Designing a minibinder against Erythrobacter biliverdin-producing heme oxygenase

Target sequence: MRSASGWTSTAAYGRFLALQYAARIPVETWLRENAPSDLRPPEQSQLIARDLATLNMPRPSVSSPFTLDVLPNDNASALGAAWVLAGSSLGNRAILKDLERNGRRHWPSAFLGDPGMLAFWKQLRPHIEMPASLKTLASATGAAIAVFDHFIANTSESGDLAQTCPAALV

Starting binder sequence: MERLKSYLQKAMEKYIKRKAKEFEEEVEEEEDDEDEEKKEEKKERIQFAEILVKQMNKSLNLFPDE

In silico complex, binder last:
């Protein structure tokens, strides 16, 4: 019977981790270089690298740098990019609980079990709940879309992301 | 002025619907010429993109104590 997370083997789980690592490293690098500290999410790529090492799997090569053509003075681009990174991992705790229910408690979970992104999300929420100028709206949205474009391009180049579909994200 | 949260949510929902349609059109155009493994792989990519959108939309609502 398939697990509720959709992974039947550590190989499939490792492919999920590898895709997350490759997608996140370039965006984390851009945010480290371009975001003020309060818009800079905790970096999770090293947690993923730890999990891959525990599985005896190599870190994937990073497909391409993440860059934005527009850098607004009001940090709106950093806000949009940070929002996608934070949001894309907030369901990790639910995935972890599902793995544990399906007898996968022994799988490495530094990434899925990381509590740090929730704290950052709470810090980020006031920023995304404020009214904003049209320029800020456009810049944040453009950055968010650019991150999604980058994730999707990375999955096409890596070729294995589809087997990592986490069914527990409800 | 519109709240960034609402604008982001609407924009990303529109973006992902467009991307899902693009993936489906790509699969349909290649369906007769590709083996079953490649077709399944493309469908799974679309499913992953849809899950990312659901994660993002849930993140906007996970902490509603405003």

All structures and effects described here are unverified predictions from a structural model, not measurements.

1. Q55D is predicted to have essentially no effect on binding. The binder's Q55, in helix 2, rests against target L169, whereas the shorter, charged aspartate only grazes target C165 and A167. The L169 contact seems dispensable, and the starting binder remains the best design so far.

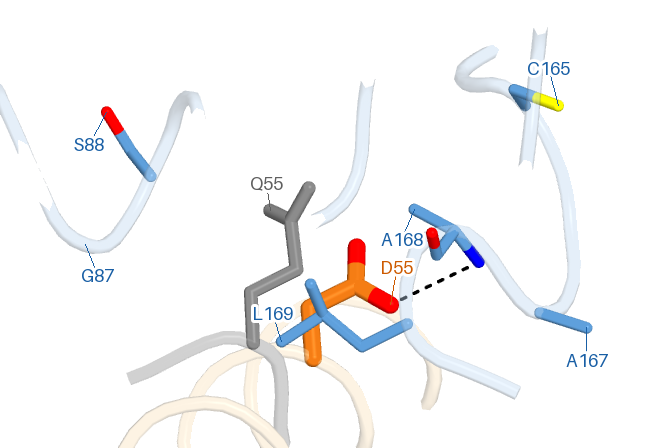
Q55D near target C165, A167 and L169, with the old side chain in gray, the new one in orange and target residues in blue. Here and below, any dashes link polar atoms that lie close in one sampled model; the text counts only contacts that most of the models share.

2. Should the binder carry Q9I/F48R, its predicted affinity rises sharply. In helix 1, Q9 has no steady partner, while I9 brushes target W83. In helix 2, F48 lies against target T155 and L161, while R48 hydrogen-bonds to the T155 backbone and contacts D160, a polar setting that may suit arginine. Binder L52 also gains target L19 and T155, and binder S59 gains a hydrogen bond to the target G87 backbone. Neither mutation can be credited alone, and both are carried forward.

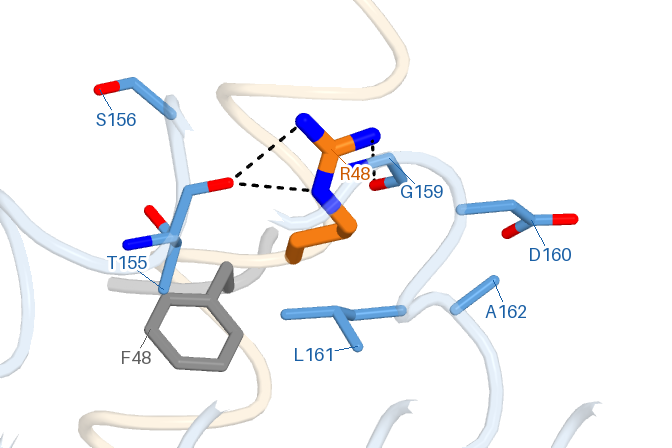
F48R near target T155, D160 and L161, with the old binder laid onto the new pose.

3. In the K54E variant, the modelled bond with the target is about as strong as in the best design so far. Neither residue at this helix 2 position makes steady contact with the target, which probably explains why reversing the charge matters so little. K54 stays.

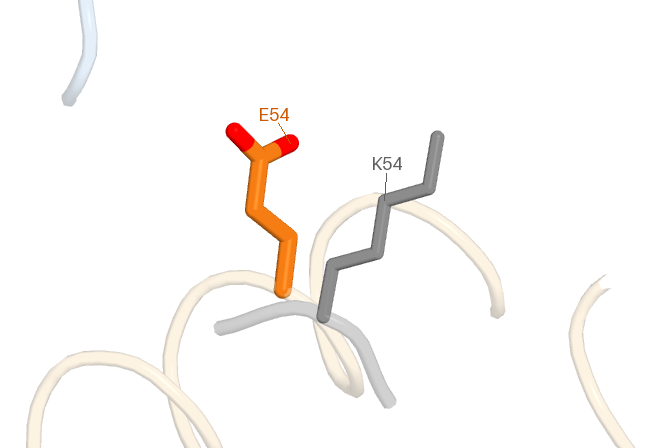
K54E, with no target residue close enough to be drawn.

4. Carrying L8V, the modelled complex appears less stable. In helix 1, L8 spans target W83, A140 and T141, but valine reaches only W83, and binder M12 loses its own contact with that ring. Leucine's extra length seems necessary to fill this largely nonpolar patch, and L8 is retained.

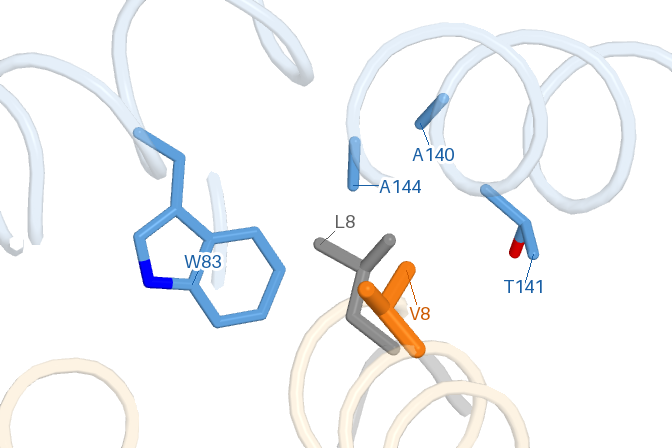
L8V among target W83, A140, T141 and A144.

5. For L62V, the predicted outcome is little change in affinity. In the loop after helix 2, L62 leans on target L90, while valine only skims target G91. This contact appears to contribute little, and the mutation is not adopted.

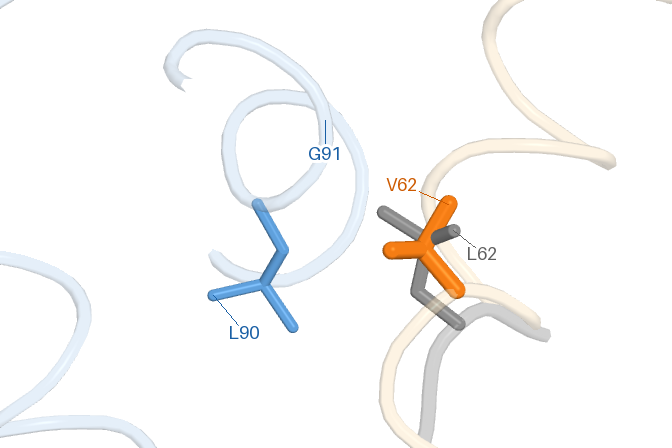
L62V beside target L90 and G91.

6. M56R/K58I is predicted to be strongly unfavorable. In helix 2, M56 nestles among target S88, F148 and F151, but arginine keeps only F148. K58 hydrogen-bonds to the target L169 backbone and touches V170, and isoleucine does neither. A charge in an aromatic pocket and a lost hydrogen bond are both plausible costs, which this trial cannot separate. Both are discarded.

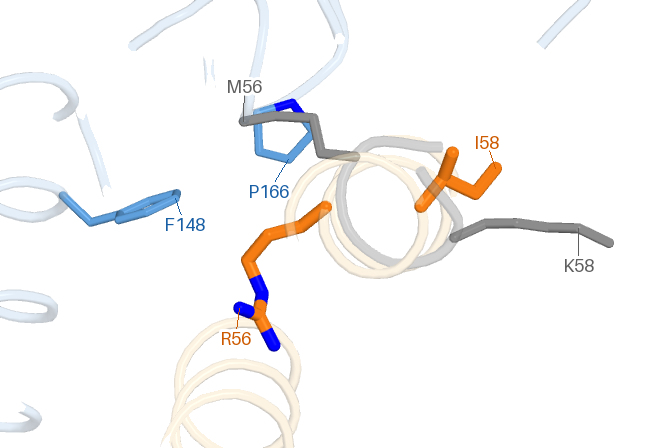
M56R/K58I with target F148 and P166, the old binder laid onto the new pose.

7. Should the binder carry E2I/Y15H, its predicted affinity falls sharply. Near the N-terminus, I2 preserves the backbone hydrogen bond to target A132 and adds contact with L137. In helix 1, H15 keeps tyrosine's target partners I145, F148 and D149, including the hydrogen bond to D149. These contacts do not explain the drop, though farther away binder L60 loses target G87 and F148. Neither mutation is kept.

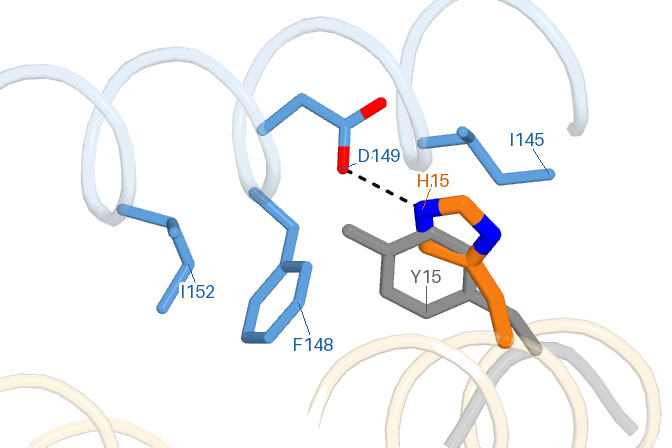
Y15H against target I145, F148, D149 and I152.

8. In the S59T variant, the modelled bond with the target is much weaker. In helix 2, S59 sits against target S88 and hydrogen-bonds to the backbone of G87, S88, L90 and G91. Threonine loses this network and only grazes target W121. It still has a hydroxyl, so the likely problem is fitting its extra methyl group so close to the target's main chain. S59 stays.

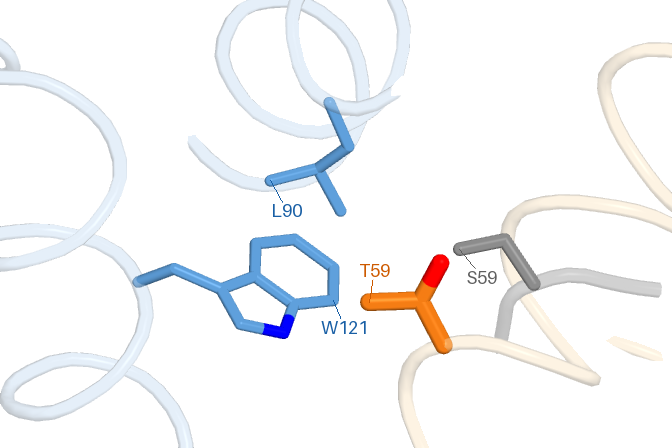
S59T with target L90 and W121, the old binder laid onto the new pose.

9. Carrying K58I alone, the modelled complex appears far less stable. Isoleucine touches target G91 but gives up the hydrogen bond to the L169 backbone, and neighboring binder S59 loses part of its hold. Lysine may help keep this stretch of helix 2 seated, and it is retained. Since K58I is so costly by itself, trial 6 cannot establish what M56R does.

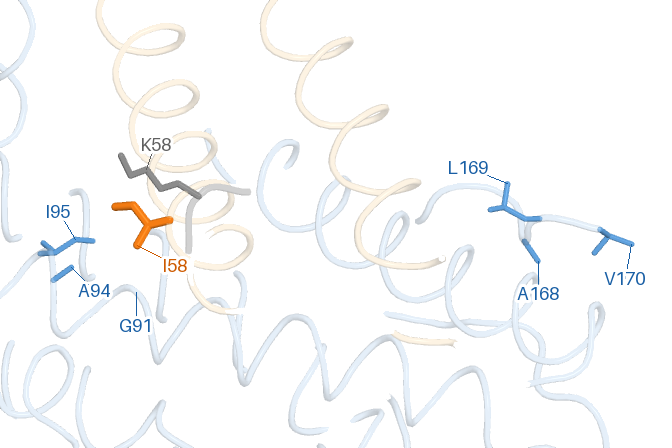
K58I near target G91, L169 and V170.

10. For Y7F/L52V, the predicted outcome is about the same affinity. In helix 1, F7 meets target L137 as tyrosine does, and in helix 2, V52 keeps leucine's target partners L19, F151 and T155. Both changes preserve nonpolar contact, which may be why the pair is tolerated. The best design so far is unchanged.

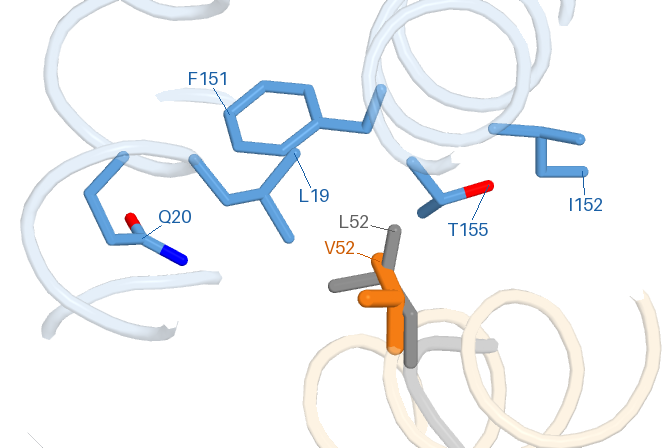
L52V among target L19, F151 and T155.

11. L60H is predicted to be highly unfavorable. Late in helix 2, L60 fits against target W83, G87 and F148. Histidine makes only glancing contact with target W83, W121 and I128, the binder shifts, and its L52 loses target L19 and F151. A flat, polar ring seems a poor substitute for leucine between these aromatics, so L60 stays.

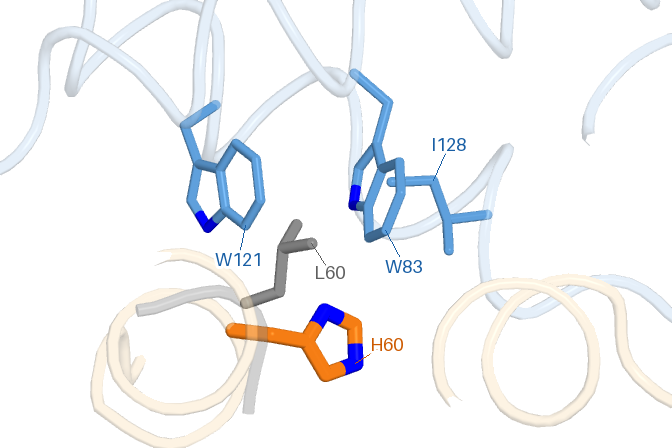
L60H near target W83, W121 and I128, with the old binder laid onto the new pose.

12. Should the binder carry I16V, its predicted affinity rises. In helix 1, I16 touches target F148, whereas valine has no steady target contact, and binder V53 now meets F148 instead. Trimming this side chain may let helix 2 settle against the ring. I16V joins Q9I/F48R in the best design so far.

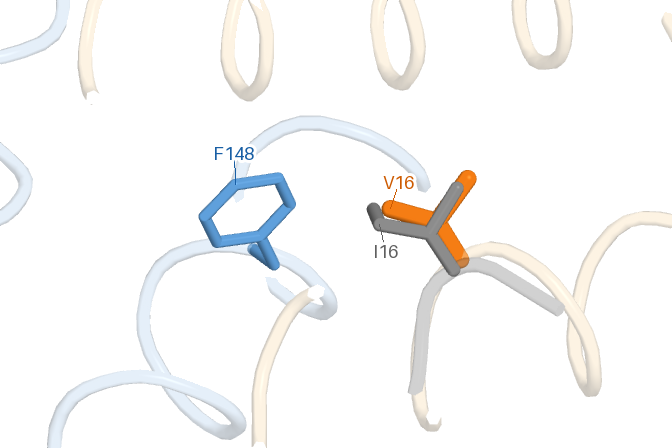
I16V near target F148.

13. In the L4E variant, the bond with the target is predicted to be far weaker. At the start of helix 1, L4 is enclosed by target L79, I128, L137 and A140, and its backbone hydrogen-bonds to that of M130. With glutamate, the binder cannot be placed reliably, so the new contacts are unknown. Burying a charge in this hydrophobic pocket is the likely cost, and L4 is kept.

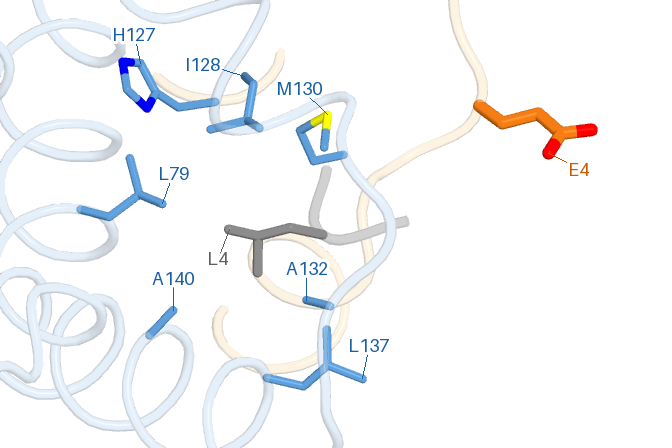
L4E near target L79, I128, L137 and A140, with the variant laid onto the earlier design's pose.

14. Carrying M12Q/L62E, the modelled complex appears less stable. In helix 1, M12 contacts target W83, A144, I145 and F148, but polar glutamine keeps only W83. In the binder's loop, E62 gives up target L90 and just brushes A94. Trial 5 lost the L90 contact harmlessly, which points toward M12Q, although the new charge at 62 could also matter. Neither is adopted.

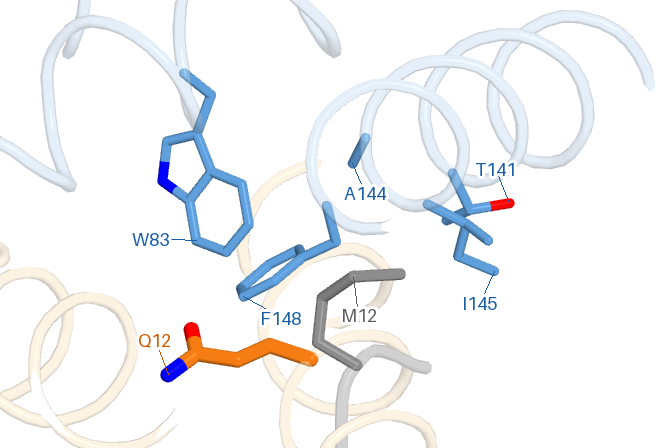
M12Q among target W83, A144, I145 and F148.

15. For K5N/K58I, the predicted outcome is a large loss of affinity. In helix 1, N5 keeps the backbone hydrogen bond to target I128 and trades lysine's salt bridge with E129 for a hydrogen bond to W83. K58 has no steady target contact in the best design so far, yet with I58 binder S59 again loses part of its network. Lysine's value may therefore be indirect. K5N cannot be judged separately, and both lysines stay.

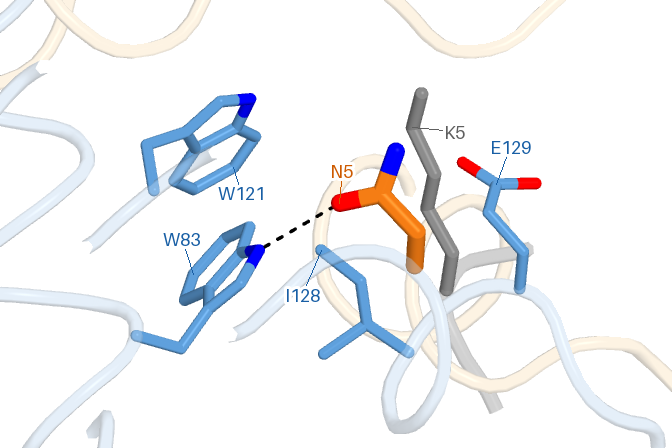
K5N near target W83, I128 and E129.

16. Y7A/S59T is predicted to be unfavorable. Binder A7 still touches target L137. T59 stays against target S88 and hydrogen-bonds to the G87 backbone, but loses the bonds to S88, L90 and G91. This again suggests a poor fit for threonine, though the decline is milder than in trial 8 and the contribution of Y7A is unknown. The pair is dropped.

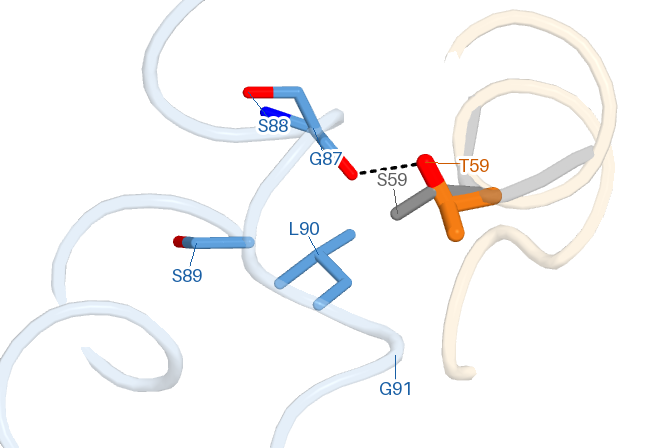
S59T beside target G87, S88, L90 and G91.

17. Should the binder carry D65Y, its predicted affinity holds roughly steady. In the C-terminal loop, D65 forms a salt bridge with target R125, while tyrosine finds no steady partner. The bridge may be worth little, or a new contact between binder F63 and target W121 may offset its loss. D65 remains.

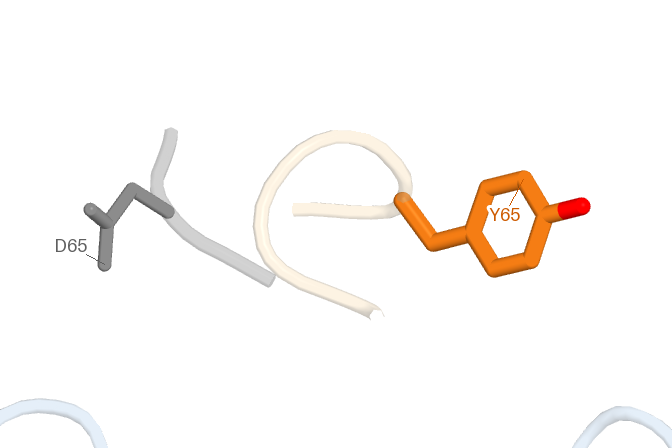
D65Y, with the old binder laid onto the new pose and no target residue close enough to be drawn.

18. In the A49M/S59L variant, the modelled bond with the target is much weaker. In helix 2, M49 firms up alanine's faint contact with target I152. L59 lies against target W83, V84, G87, W121 and F148, but serine's hydrogen bonds vanish and the binder shifts. A49M is not tested alone, but the result fits the idea that nonpolar bulk cannot replace a small hydroxyl at 59. Neither is carried forward.

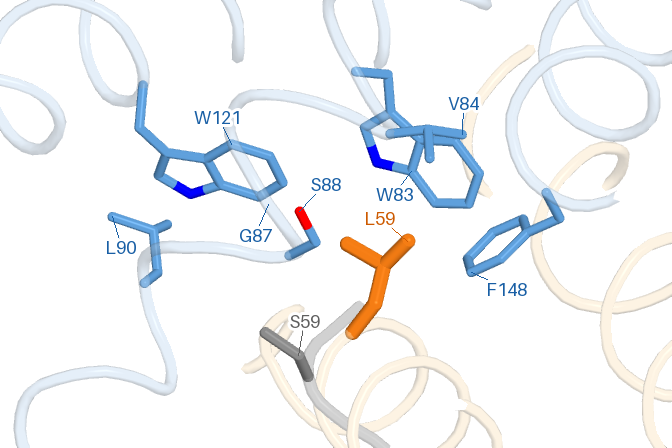
S59L among target W83, V84, G87, W121 and F148.

19. Carrying Y15R, the modelled complex appears far less stable. Arginine still touches target I145 and F148 and replaces tyrosine's hydrogen bond to D149 with a salt bridge, but binder V53 loses target F148 and I152. Together with trial 7, this suggests that tyrosine's broad ring supports the surrounding packing better than arginine or histidine can. Y15 stays.

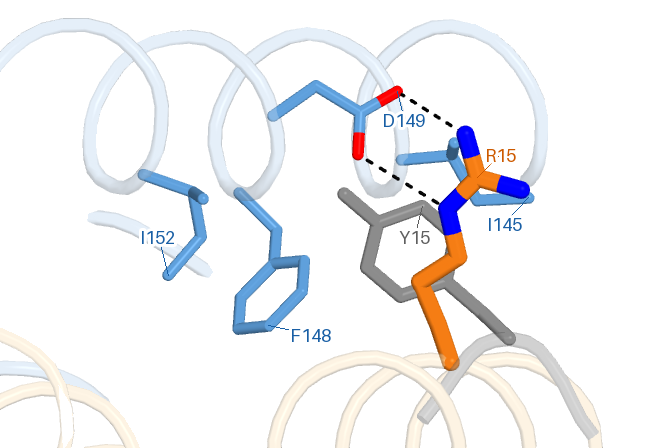
Y15R against target I145, F148, D149 and I152.

The best design overall is Q9I/I16V/F48R, from trial 12. It is predicted to bind far better than the starting binder, with a confidently modelled interface. Neither I9, V16 nor R48 makes steady target contact in this final model, so their benefit may lie in how they position other residues.

Final binder sequence: MERLKSYLIKAMEKYVKRKAKEFEEEVEEEEDDEDEEKKEEKKERIQRAEILVKQMNKSLNLFPDE

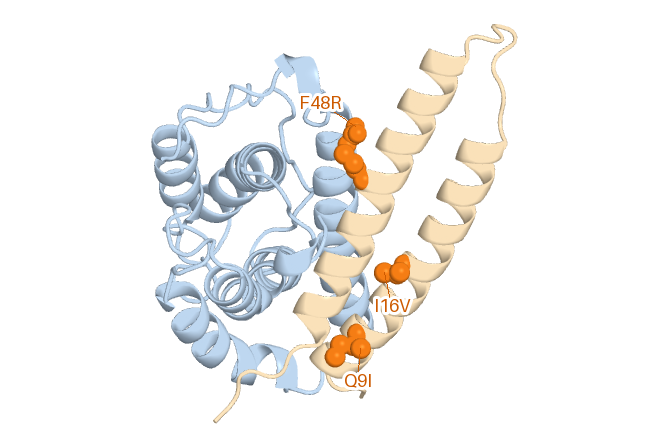
The whole final complex, with the target in pale blue, the binder in pale orange and the side chains that differ from the start as orange spheres.

For this target, the predictions favor nonpolar anchors on both binder helices. Helix 1 wants L4 in the target pocket of L79, I128, L137 and A140, a full-length L8 against target W83, and probably M12 between W83 and F148. Binder Y15 supplies both a ring for target I145 and F148 and a hydrogen bond to D149, and the neighboring position 16 does better with valine than isoleucine. Helix 2 wants L60 between target W83 and F148, a small S59 bonded to the target backbone from G87 to G91, and lysine rather than isoleucine at 58. Binder L52, V53 and M56 complete the packing around target F148 and F151, and I9 and R48 are favored as a pair.

Binder positions 54, 55, 62 and 65 each tolerate the single mutation tried there, and Y7F/L52V is tolerated as a pair. The predictions argue against putting charged or polar groups in the hydrophobic pockets, shortening L8, enlarging S59, or giving up Y15 for a salt bridge.